Designing a nanobody against a Pontibacter regulatory domain

The surface covered by the binder is a patch of β-strands and neighbouring loops on a carboxypeptidase-like regulatory domain-containing protein from Pontibacter. The binder is a nanobody of 119 residues, whose three variable loops are called CDR1, CDR2 and CDR3. Every structure and every effect on binding described here is a computer prediction, not a measurement.

Target sequence: MILIFCSSTNSFGQNKIISGRIIDEHLNPLADAVIQTLDSTYAARADKDGYYVLKVPEETKRIKAWAVGMETETFNLSNNCEFNLILFDNIIAEFETKAEHQERYKNRKRELPRLCKEAINKGIIDKNKPCS

Starting nanobody: QVQLQESGGGLVQAGGSLRLSCAASGIGFGETVPAWYRQTPGKQRERIAIIRDDDSTNYVDSVKGRFTISRDDAKNTMYLQMNSLIPEDTAVYYCNLYLIRGPGTTSFWGRGTQVTVSS

In silico complex, binder last:
């Protein structure tokens, strides 16, 4: 007897719902931003207030978010079901290489802890919260 | 045709309580994720409470401990119990239902109901 299906089709069908808000680095909601699994199998769009609800497999560890004009980013869920995130503008400088762009983006992301703290203090997002 | 009908808003003294209701037609609650939003004039609309399919909830810090979201699937109705109301709770409150089908999510909205907390 061949046990071909024991690894890929067994028991992986449980799902969880994550929810949160997607905002930009100016703390404005990102309407129509997309949050999805890395393979794009599960996806949701943020509403006009930047809020989303996304069903994902229970064991999902990482998600991807993107929006028109924004840098695409991958996030660790870290066992959170309330998950709020900030996307940075995709600023294209004339004549820069892909590597130069990524280095500049990396440097801009150093502001992320401060932006998150500001957004939380202003009540625009909550702290991320674990699954029940 | 999905429709949401909010009720239970009104004027209340600080420290009082209100229970908002949102009745849905054209959709069963077993397929949805209920949420409440509110908006004060001049501010961004915020989602203040959500209840997930496993009955787990999330509340914004400003209402946690005072507000309780619930649903009654048999009555196709969601609720927001609002206790210990303060003037800062004055807002238009909106019910929202997220329908998740396959890879997509659709939202349905109520018209909003005014809550005014005096003194």
């Amino acid at each position: 007897m061949i046990l071909i299906f024991c690894s890929s089709t067994n028991s992986f069908g449980q799902n969880k719902i994550i929810s949160g808000r997607i905002i930009d680095e100016h703390l404005n909601p990102l309407a129509d931003a997309v949050i999805q699994t890395l393979d794009s199998t599960y996806a949701a769009r943020a509403d006009k207030d930047g809020y989303y609800v996304l069903k994902v497999p229970e064991e999902t560890k990482r998600i991807k978010a993107w929006a028109v004009g924004m840098e695409t980013e991958t996030f660790n869920l870290s066992n959170n079901c309330e998950f709020n995130l900030i996307l940075f503008d995709n600023i294209i400088a004339e004549f820069e290489t892909k590597a130069e762009h990524q280095e500049r983006y990396k440097n801009r992301k150093r502001e992320l802890p401060r932006l998150c703290k500001e957004a939380i203090n202003k009540g625009i997002i909550d702290k991320n919260k674990p699954c029940s | 045709q999905v429709q949401l009908q909010e009720s239970g808003g009104g004027l209340v003294q600080a420290g009082g309580s209100l229970r908002l209701s949102c009745a849905a037609s054209g959709i069963g609650f077993g397929e949805t994720v209920p949420a409440w939003y509110r908006q004060t004039p001049g501010k961004q609309r915020e989602r203040i409470a959500i209840i997930r399919d496993d009955d787990s909830t999330n509340y914004v810090d400003s209402v946690k401990g005072r507000f309780t979201i619930s649903r009654d699937d048999a009555k196709n109705t969601m609720y927001l119990q609002m206790n210990s109301l303060i003037p800062e709770d004055t807002a238009v409150y909106y019910c929202n239902l997220y329908l998740i089908r396959g890879p997509g999510t659709t939202s349905f909205w109520g018209r909003g109901t005014q809550v005014t907390v005096s003194s």

Residues are numbered sequentially along each chain, not by an antibody convention. Each mutant is made from the best design so far, initially the starting nanobody, and compared with it.

1. Q: The binder's Ile50, in CDR2, only grazes the target's Ser19 and Val53. What happens to binding if we go with I50Y? A: It is predicted to get much weaker, and the edit is dropped. No reliable placement of the mutant emerges. A large aromatic ring may not fit here, even though isoleucine makes little contact.

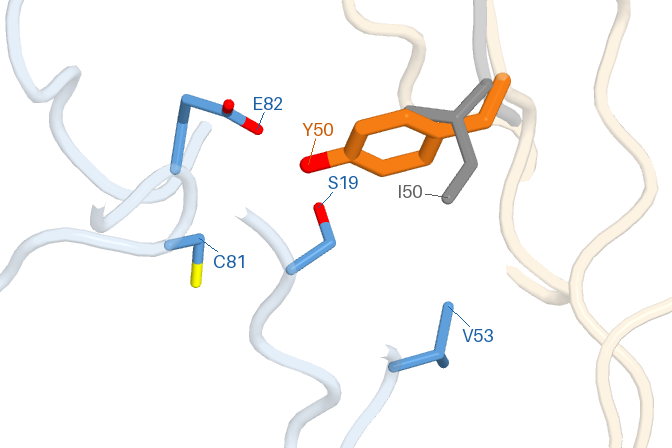
Close-up of I50Y on the earlier design's pose, with the old side chain gray, the new one orange, and target residues Ser19, Val53, Cys81 and Glu82 blue. Here and below, any dashes link polar atoms that lie close in one sampled model; the text counts only contacts that most of the models share.

2. Q: The binder's Arg52, in CDR2, forms a salt bridge with the target's Glu82 and a hydrogen bond with Ser19. It also lies against the target's Ile17 and Cys81 and hydrogen-bonds to their backbones. How would you characterise the impact of R52Y on the bound state? A: The predicted complex is greatly destabilised, with no trustworthy arrangement, so arginine stays. Tyrosine is uncharged, and its single hydroxyl probably cannot serve so many partners.

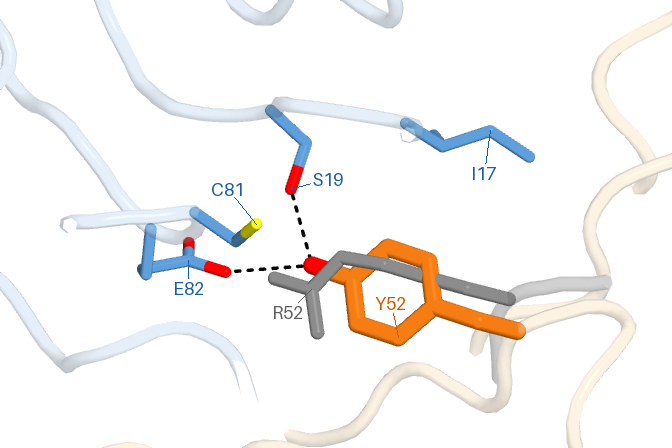
Close-up of R52Y with target residues Ile17, Ser19, Cys81 and Glu82.

3. Q: Asparagine offers a polar amide in place of the Arg52 group that bonds to the target's Ile17, Ser19, Cys81 and Glu82. Is R52N favourable or unfavourable for binding? A: Strongly unfavourable in the prediction, and it is discarded. The binding position becomes uncertain. Asparagine can donate hydrogen bonds, but it lacks the reach and charge this site seems to need.

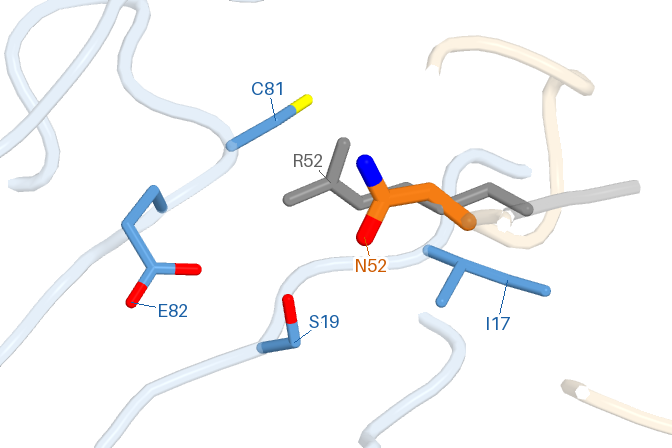
R52N on the earlier pose, beside the target's Ile17, Ser19, Cys81 and Glu82.

4. Q: Besides its polar bonds, the binder's Arg52 rests against the target's Ile17 and Cys81. What happens if we go with the hydrophobic edit R52L? A: Predicted binding falls sharply, and the edit is set aside. No dependable complex is found. Leucine forms neither side-chain hydrogen bonds nor salt bridges, and nonpolar contact alone appears insufficient.

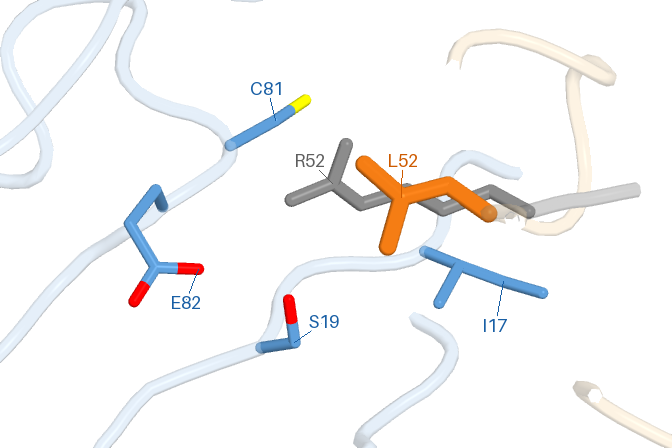
R52L on the earlier pose, beside the target's Ile17, Ser19, Cys81 and Glu82.

5. Q: The binder's Tyr59, in CDR2, hydrogen-bonds through its backbone to the target's Lys129. How does Y59T affect the bound state? A: The modelled bound state is stabilised, and this mutant becomes the best design so far. Thr59 keeps the backbone bond, which needs no aromatic ring, and elsewhere the binder's Gln44 gains contact with the target's Pro29. The local contacts do not explain the gain, though threonine's liking for β-strands might contribute.

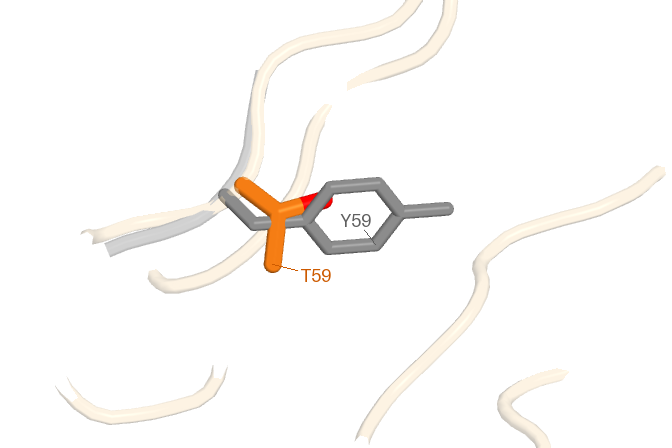
Close-up of Y59T, with no target residue near enough to be drawn.

6. Q: With Thr59 in place, the binder's Arg52 still engages the target's Ile17, Ser19, Cys81 and Glu82. Is R52I favourable or unfavourable? A: It is computed to be very unfavourable and is not kept. The mutant has no convincing docked position. Branching the hydrophobic side chain differently does nothing to replace arginine's polar bonds, which is the likely problem.

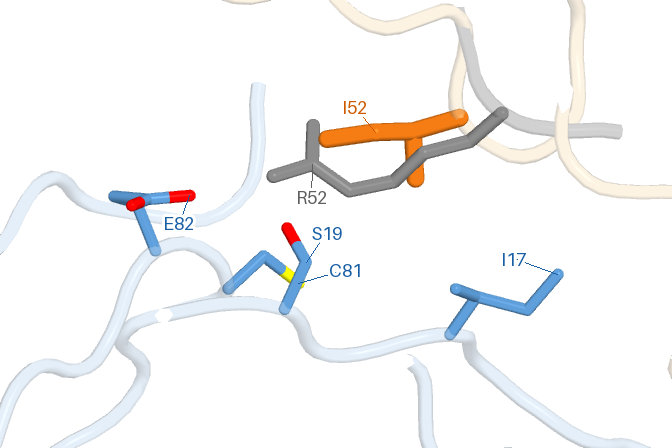
R52I on the earlier pose, beside the target's Ile17, Ser19, Cys81 and Glu82.

7. Q: The binder's Ile100, in CDR3, leans against the target's Lys55. What happens to binding with I100E? A: It is expected to get far weaker, so isoleucine remains. The complex cannot be modelled with confidence. Glutamate could in principle pair with lysine, but much of a lysine side chain is hydrocarbon, and nonpolar contact with that stem may be what matters.

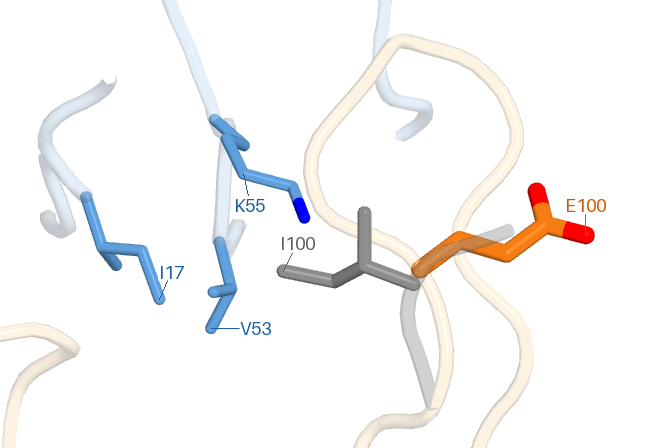
I100E on the earlier pose, with the target's Ile17, Val53 and Lys55.

8. Q: The same contact, between the binder's Ile100 and the target's Lys55, now meets a positive charge. How would you characterise the impact of I100R? A: The bound state is predicted to be severely destabilised, and the edit is dropped. Again no reliable arrangement emerges. Repulsion from the lysine may contribute, but since both charges fare badly, losing a compact hydrophobic side chain is the simpler explanation.

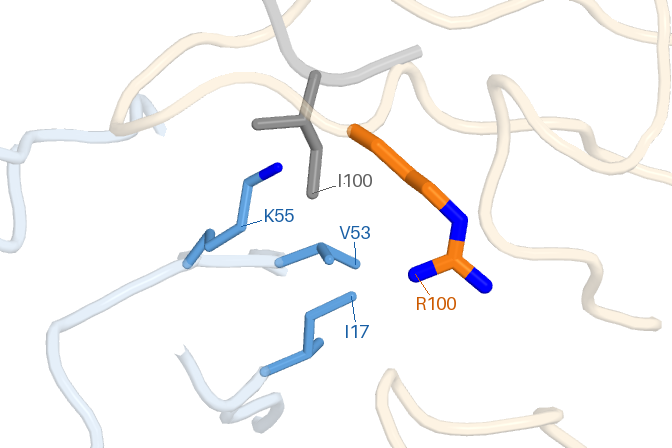
I100R on the earlier pose, with the target's Ile17, Val53 and Lys55.

9. Q: The binder's Asp53, in CDR2, sits against the target's Ile17. Is D53N favourable or unfavourable for binding? A: Neither; the prediction looks neutral, and aspartate is retained. Asn53 makes the same contact. The two side chains have nearly the same shape, which suggests that the charge matters little in this design.

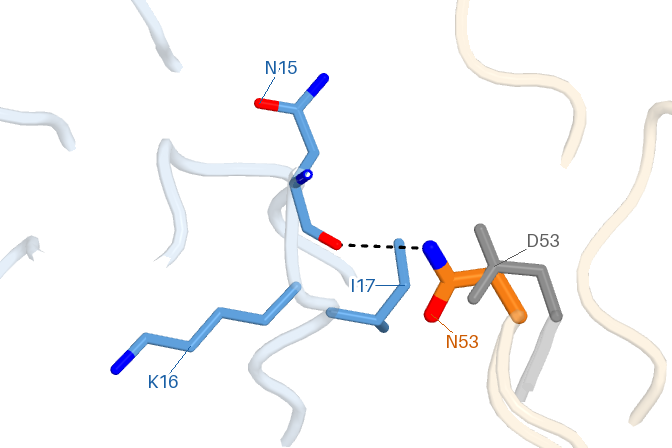
Close-up of D53N with the target's Asn15, Lys16 and Ile17.

10. Q: What happens if R52L is made in the design carrying Thr59, where Arg52 again bonds to the target's Ile17, Ser19, Cys81 and Glu82? A: Predicted binding is much weaker, and the edit is discarded. This time the nanobody docks differently, with Leu52 against the target's Asp32. The move suggests that arginine helps hold the original orientation.

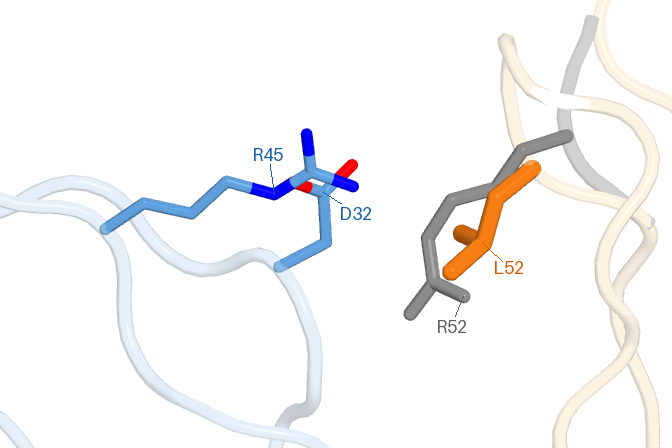
R52L with the old and new binders overlaid, near the target's Asp32 and Arg45.

11. Q: Tryptophan is large and has one side-chain hydrogen-bond donor. How does R52W affect the bound state, given the bonds from the binder's Arg52 to the target's Ile17, Ser19, Cys81 and Glu82? A: The computed complex is heavily destabilised, with no credible placement, so Arg52 stays. A rigid, neutral ring apparently cannot stand in for a flexible chain with a charged tip and several donors.

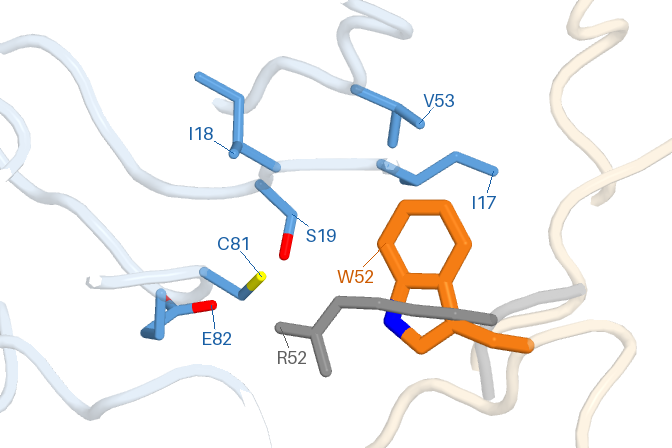
R52W on the earlier pose, among the target's Ile17, Ile18, Ser19, Val53, Cys81 and Glu82.

12. Q: The binder's Ile50 lightly brushes the target's Ser19 and Val53. Is the smaller, polar replacement I50N favourable or unfavourable? A: It is predicted to be highly unfavourable and is left behind. The docking becomes uncertain. Taken with the tyrosine result, this suggests that a medium-sized nonpolar residue fits best, perhaps by supporting neighbouring binder side chains.

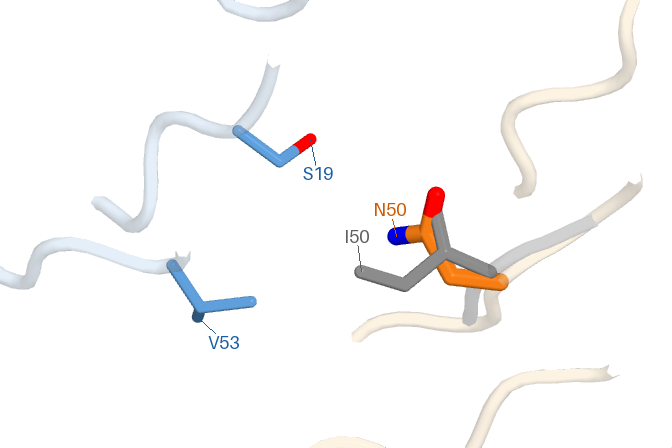
I50N on the earlier pose, next to the target's Ser19 and Val53.

13. Q: The binder's Tyr98, in CDR3, rests on the target's Val53. What happens to binding if we go with Y98M? A: It is predicted to improve, and Met98 joins Thr59 in the best design so far. Methionine touches the same valine, so no new partner accounts for the gain. Its flexible, nonpolar chain may fit against the valine more comfortably than a rigid ring does.

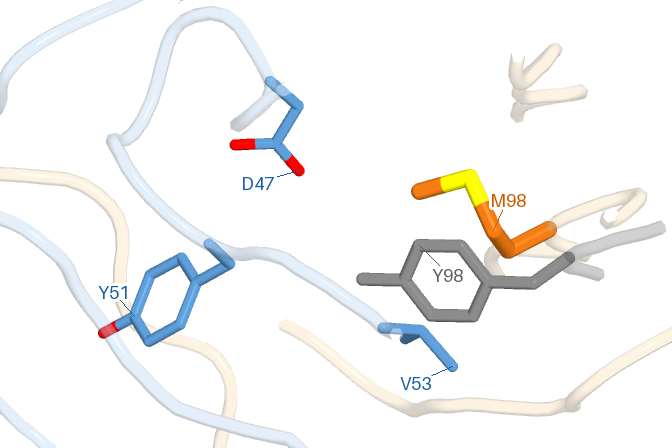
Close-up of Y98M with the target's Asp47, Tyr51 and Val53.

14. Q: The binder's Gly102, in CDR3, has no persistent contact with the target. How would you characterise the impact of G102R? A: The modelled bound state is strongly destabilised, and glycine is kept. No dependable binding position is found, and lost contacts cannot explain why. The loop may need backbone angles that suit glycine, or there may be no room for arginine.

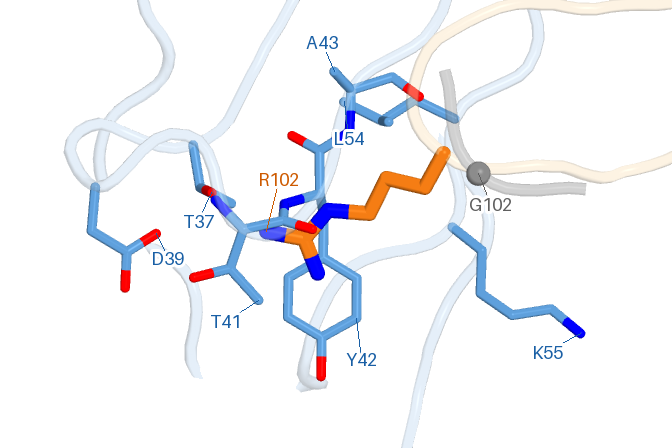
G102R on the earlier pose, with nearby target residues including Thr41, Tyr42, Ala43 and Lys55.

15. Q: The binder's Pro103, in CDR3, makes only glancing contact with the target's Ala43. Is P103I favourable or unfavourable for binding? A: Favourable, by prediction, and the best design so far now carries Thr59, Met98 and Ile103. Isoleucine settles against Ala43, while the binder's Val60 loses contact with the target's Asp126. A longer hydrophobic side chain probably reaches this strand better, and removing proline may also free the loop's backbone.

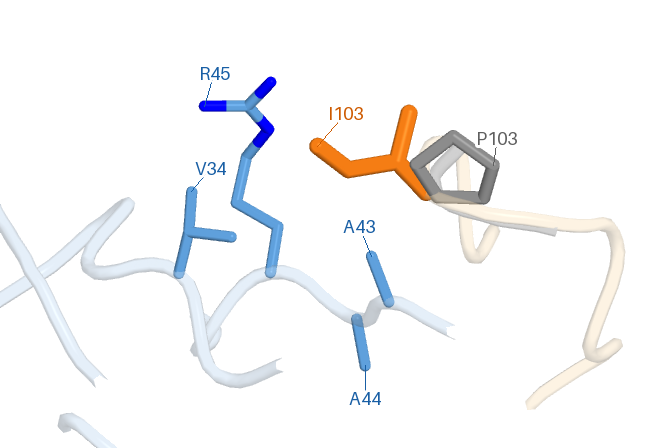
Close-up of P103I with the target's Val34, Ala43, Ala44 and Arg45.

16. Q: In this updated design, the binder's Ile50 still just skims the target's Ser19 and Val53. What happens with I50N now? A: Binding is predicted to get weaker, so Ile50 stays. Asn50 hydrogen-bonds to the target's Ser19, and the binder's Arg47 gains a salt bridge with the target's Glu82. The binder's Val33 and Val60 also pick up contacts with the target's Ile17 and Asp126, respectively. However, Arg47 loses its hydrogen bonds to the target backbone at Gly20 and Tyr52, and the binder's Arg52 loses its bond to the Ile17 backbone. Those losses seem to outweigh the gains, consistent with isoleucine helping to position both arginines.

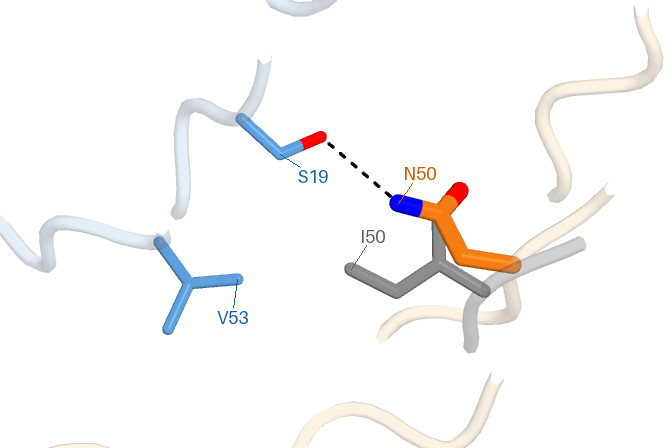
Close-up of I50N with the target's Ser19 and Val53.

17. Q: The binder's Ile103 lies against the target's Ala43. How does I103L affect the bound state? A: The predicted bound state is essentially unaltered, and isoleucine is retained. Leu103 lightly touches the target's Ser40, Thr41, Tyr42 and Ala43. Diffuse contact seems to serve about as well as one closer contact, so the exact branching probably matters little.

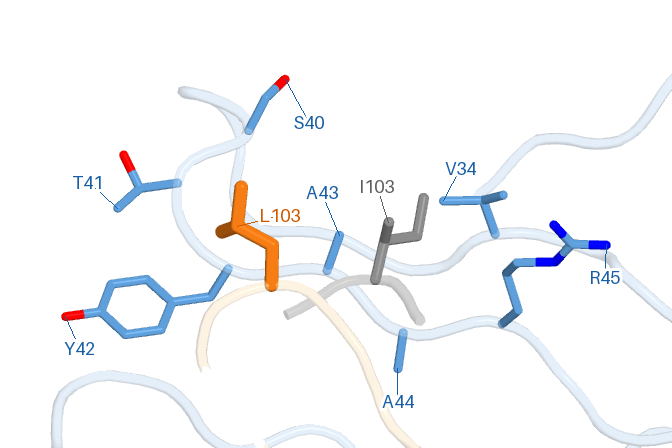
Close-up of I103L with target residues including Ser40, Thr41, Tyr42 and Ala43.

The best design overall combines Y59T, Y98M and P103I. It is predicted to bind far better than the starting nanobody, and its interface is modelled with confidence.

Final nanobody: QVQLQESGGGLVQAGGSLRLSCAASGIGFGETVPAWYRQTPGKQRERIAIIRDDDSTNTVDSVKGRFTISRDDAKNTMYLQMNSLIPEDTAVYYCNLMLIRGIGTTSFWGRGTQVTVSS

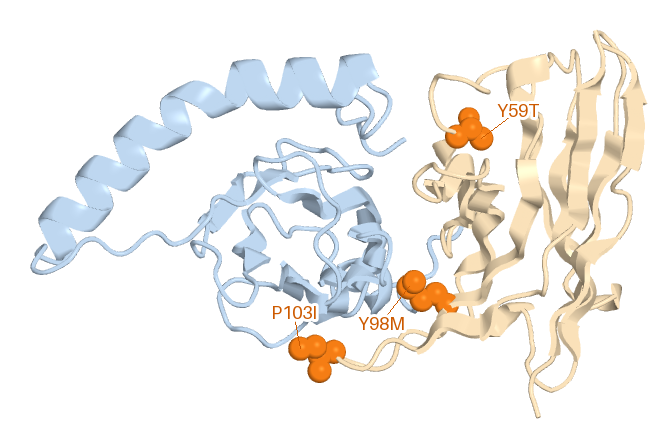
The whole final complex, with the target pale blue, the binder pale orange, and side chains that differ from the start shown as orange spheres.

So what does this target want from a binder? The predictions favour arginine at binder position 52, where one side chain pairs with the target's Glu82 and hydrogen-bonds to Ser19 and the backbones of Ile17 and Cys81. Beside it, they favour isoleucine at 50 despite its slight contact. In CDR3 they favour nonpolar side chains: methionine at 98 against the target's Val53, isoleucine at 100 against Val53 and Lys55, and isoleucine or leucine at 103 near Ala43.

Binder position 59 bonds to the target's Lys129 through its backbone, and threonine is preferred there to tyrosine. Binder position 53 tolerated asparagine when tested, although its aspartate forms a salt bridge with the target's Lys55 in the final model.

Other modelled contacts persist from start to finish, but their importance is untested. The binder's Tyr37, Gln44, Arg45 and Arg47 engage the target's Asp47, Arg21, Asp49 and Tyr51, respectively. The binder's Val33 meets the target's Val53, and its Asn58 and Asp61 both bond to the target's Lys129.

On the binder, the predictions argue against replacing Arg52 with a neutral residue, putting tyrosine or asparagine at 50, placing either charge at 100, or exchanging Gly102 for arginine.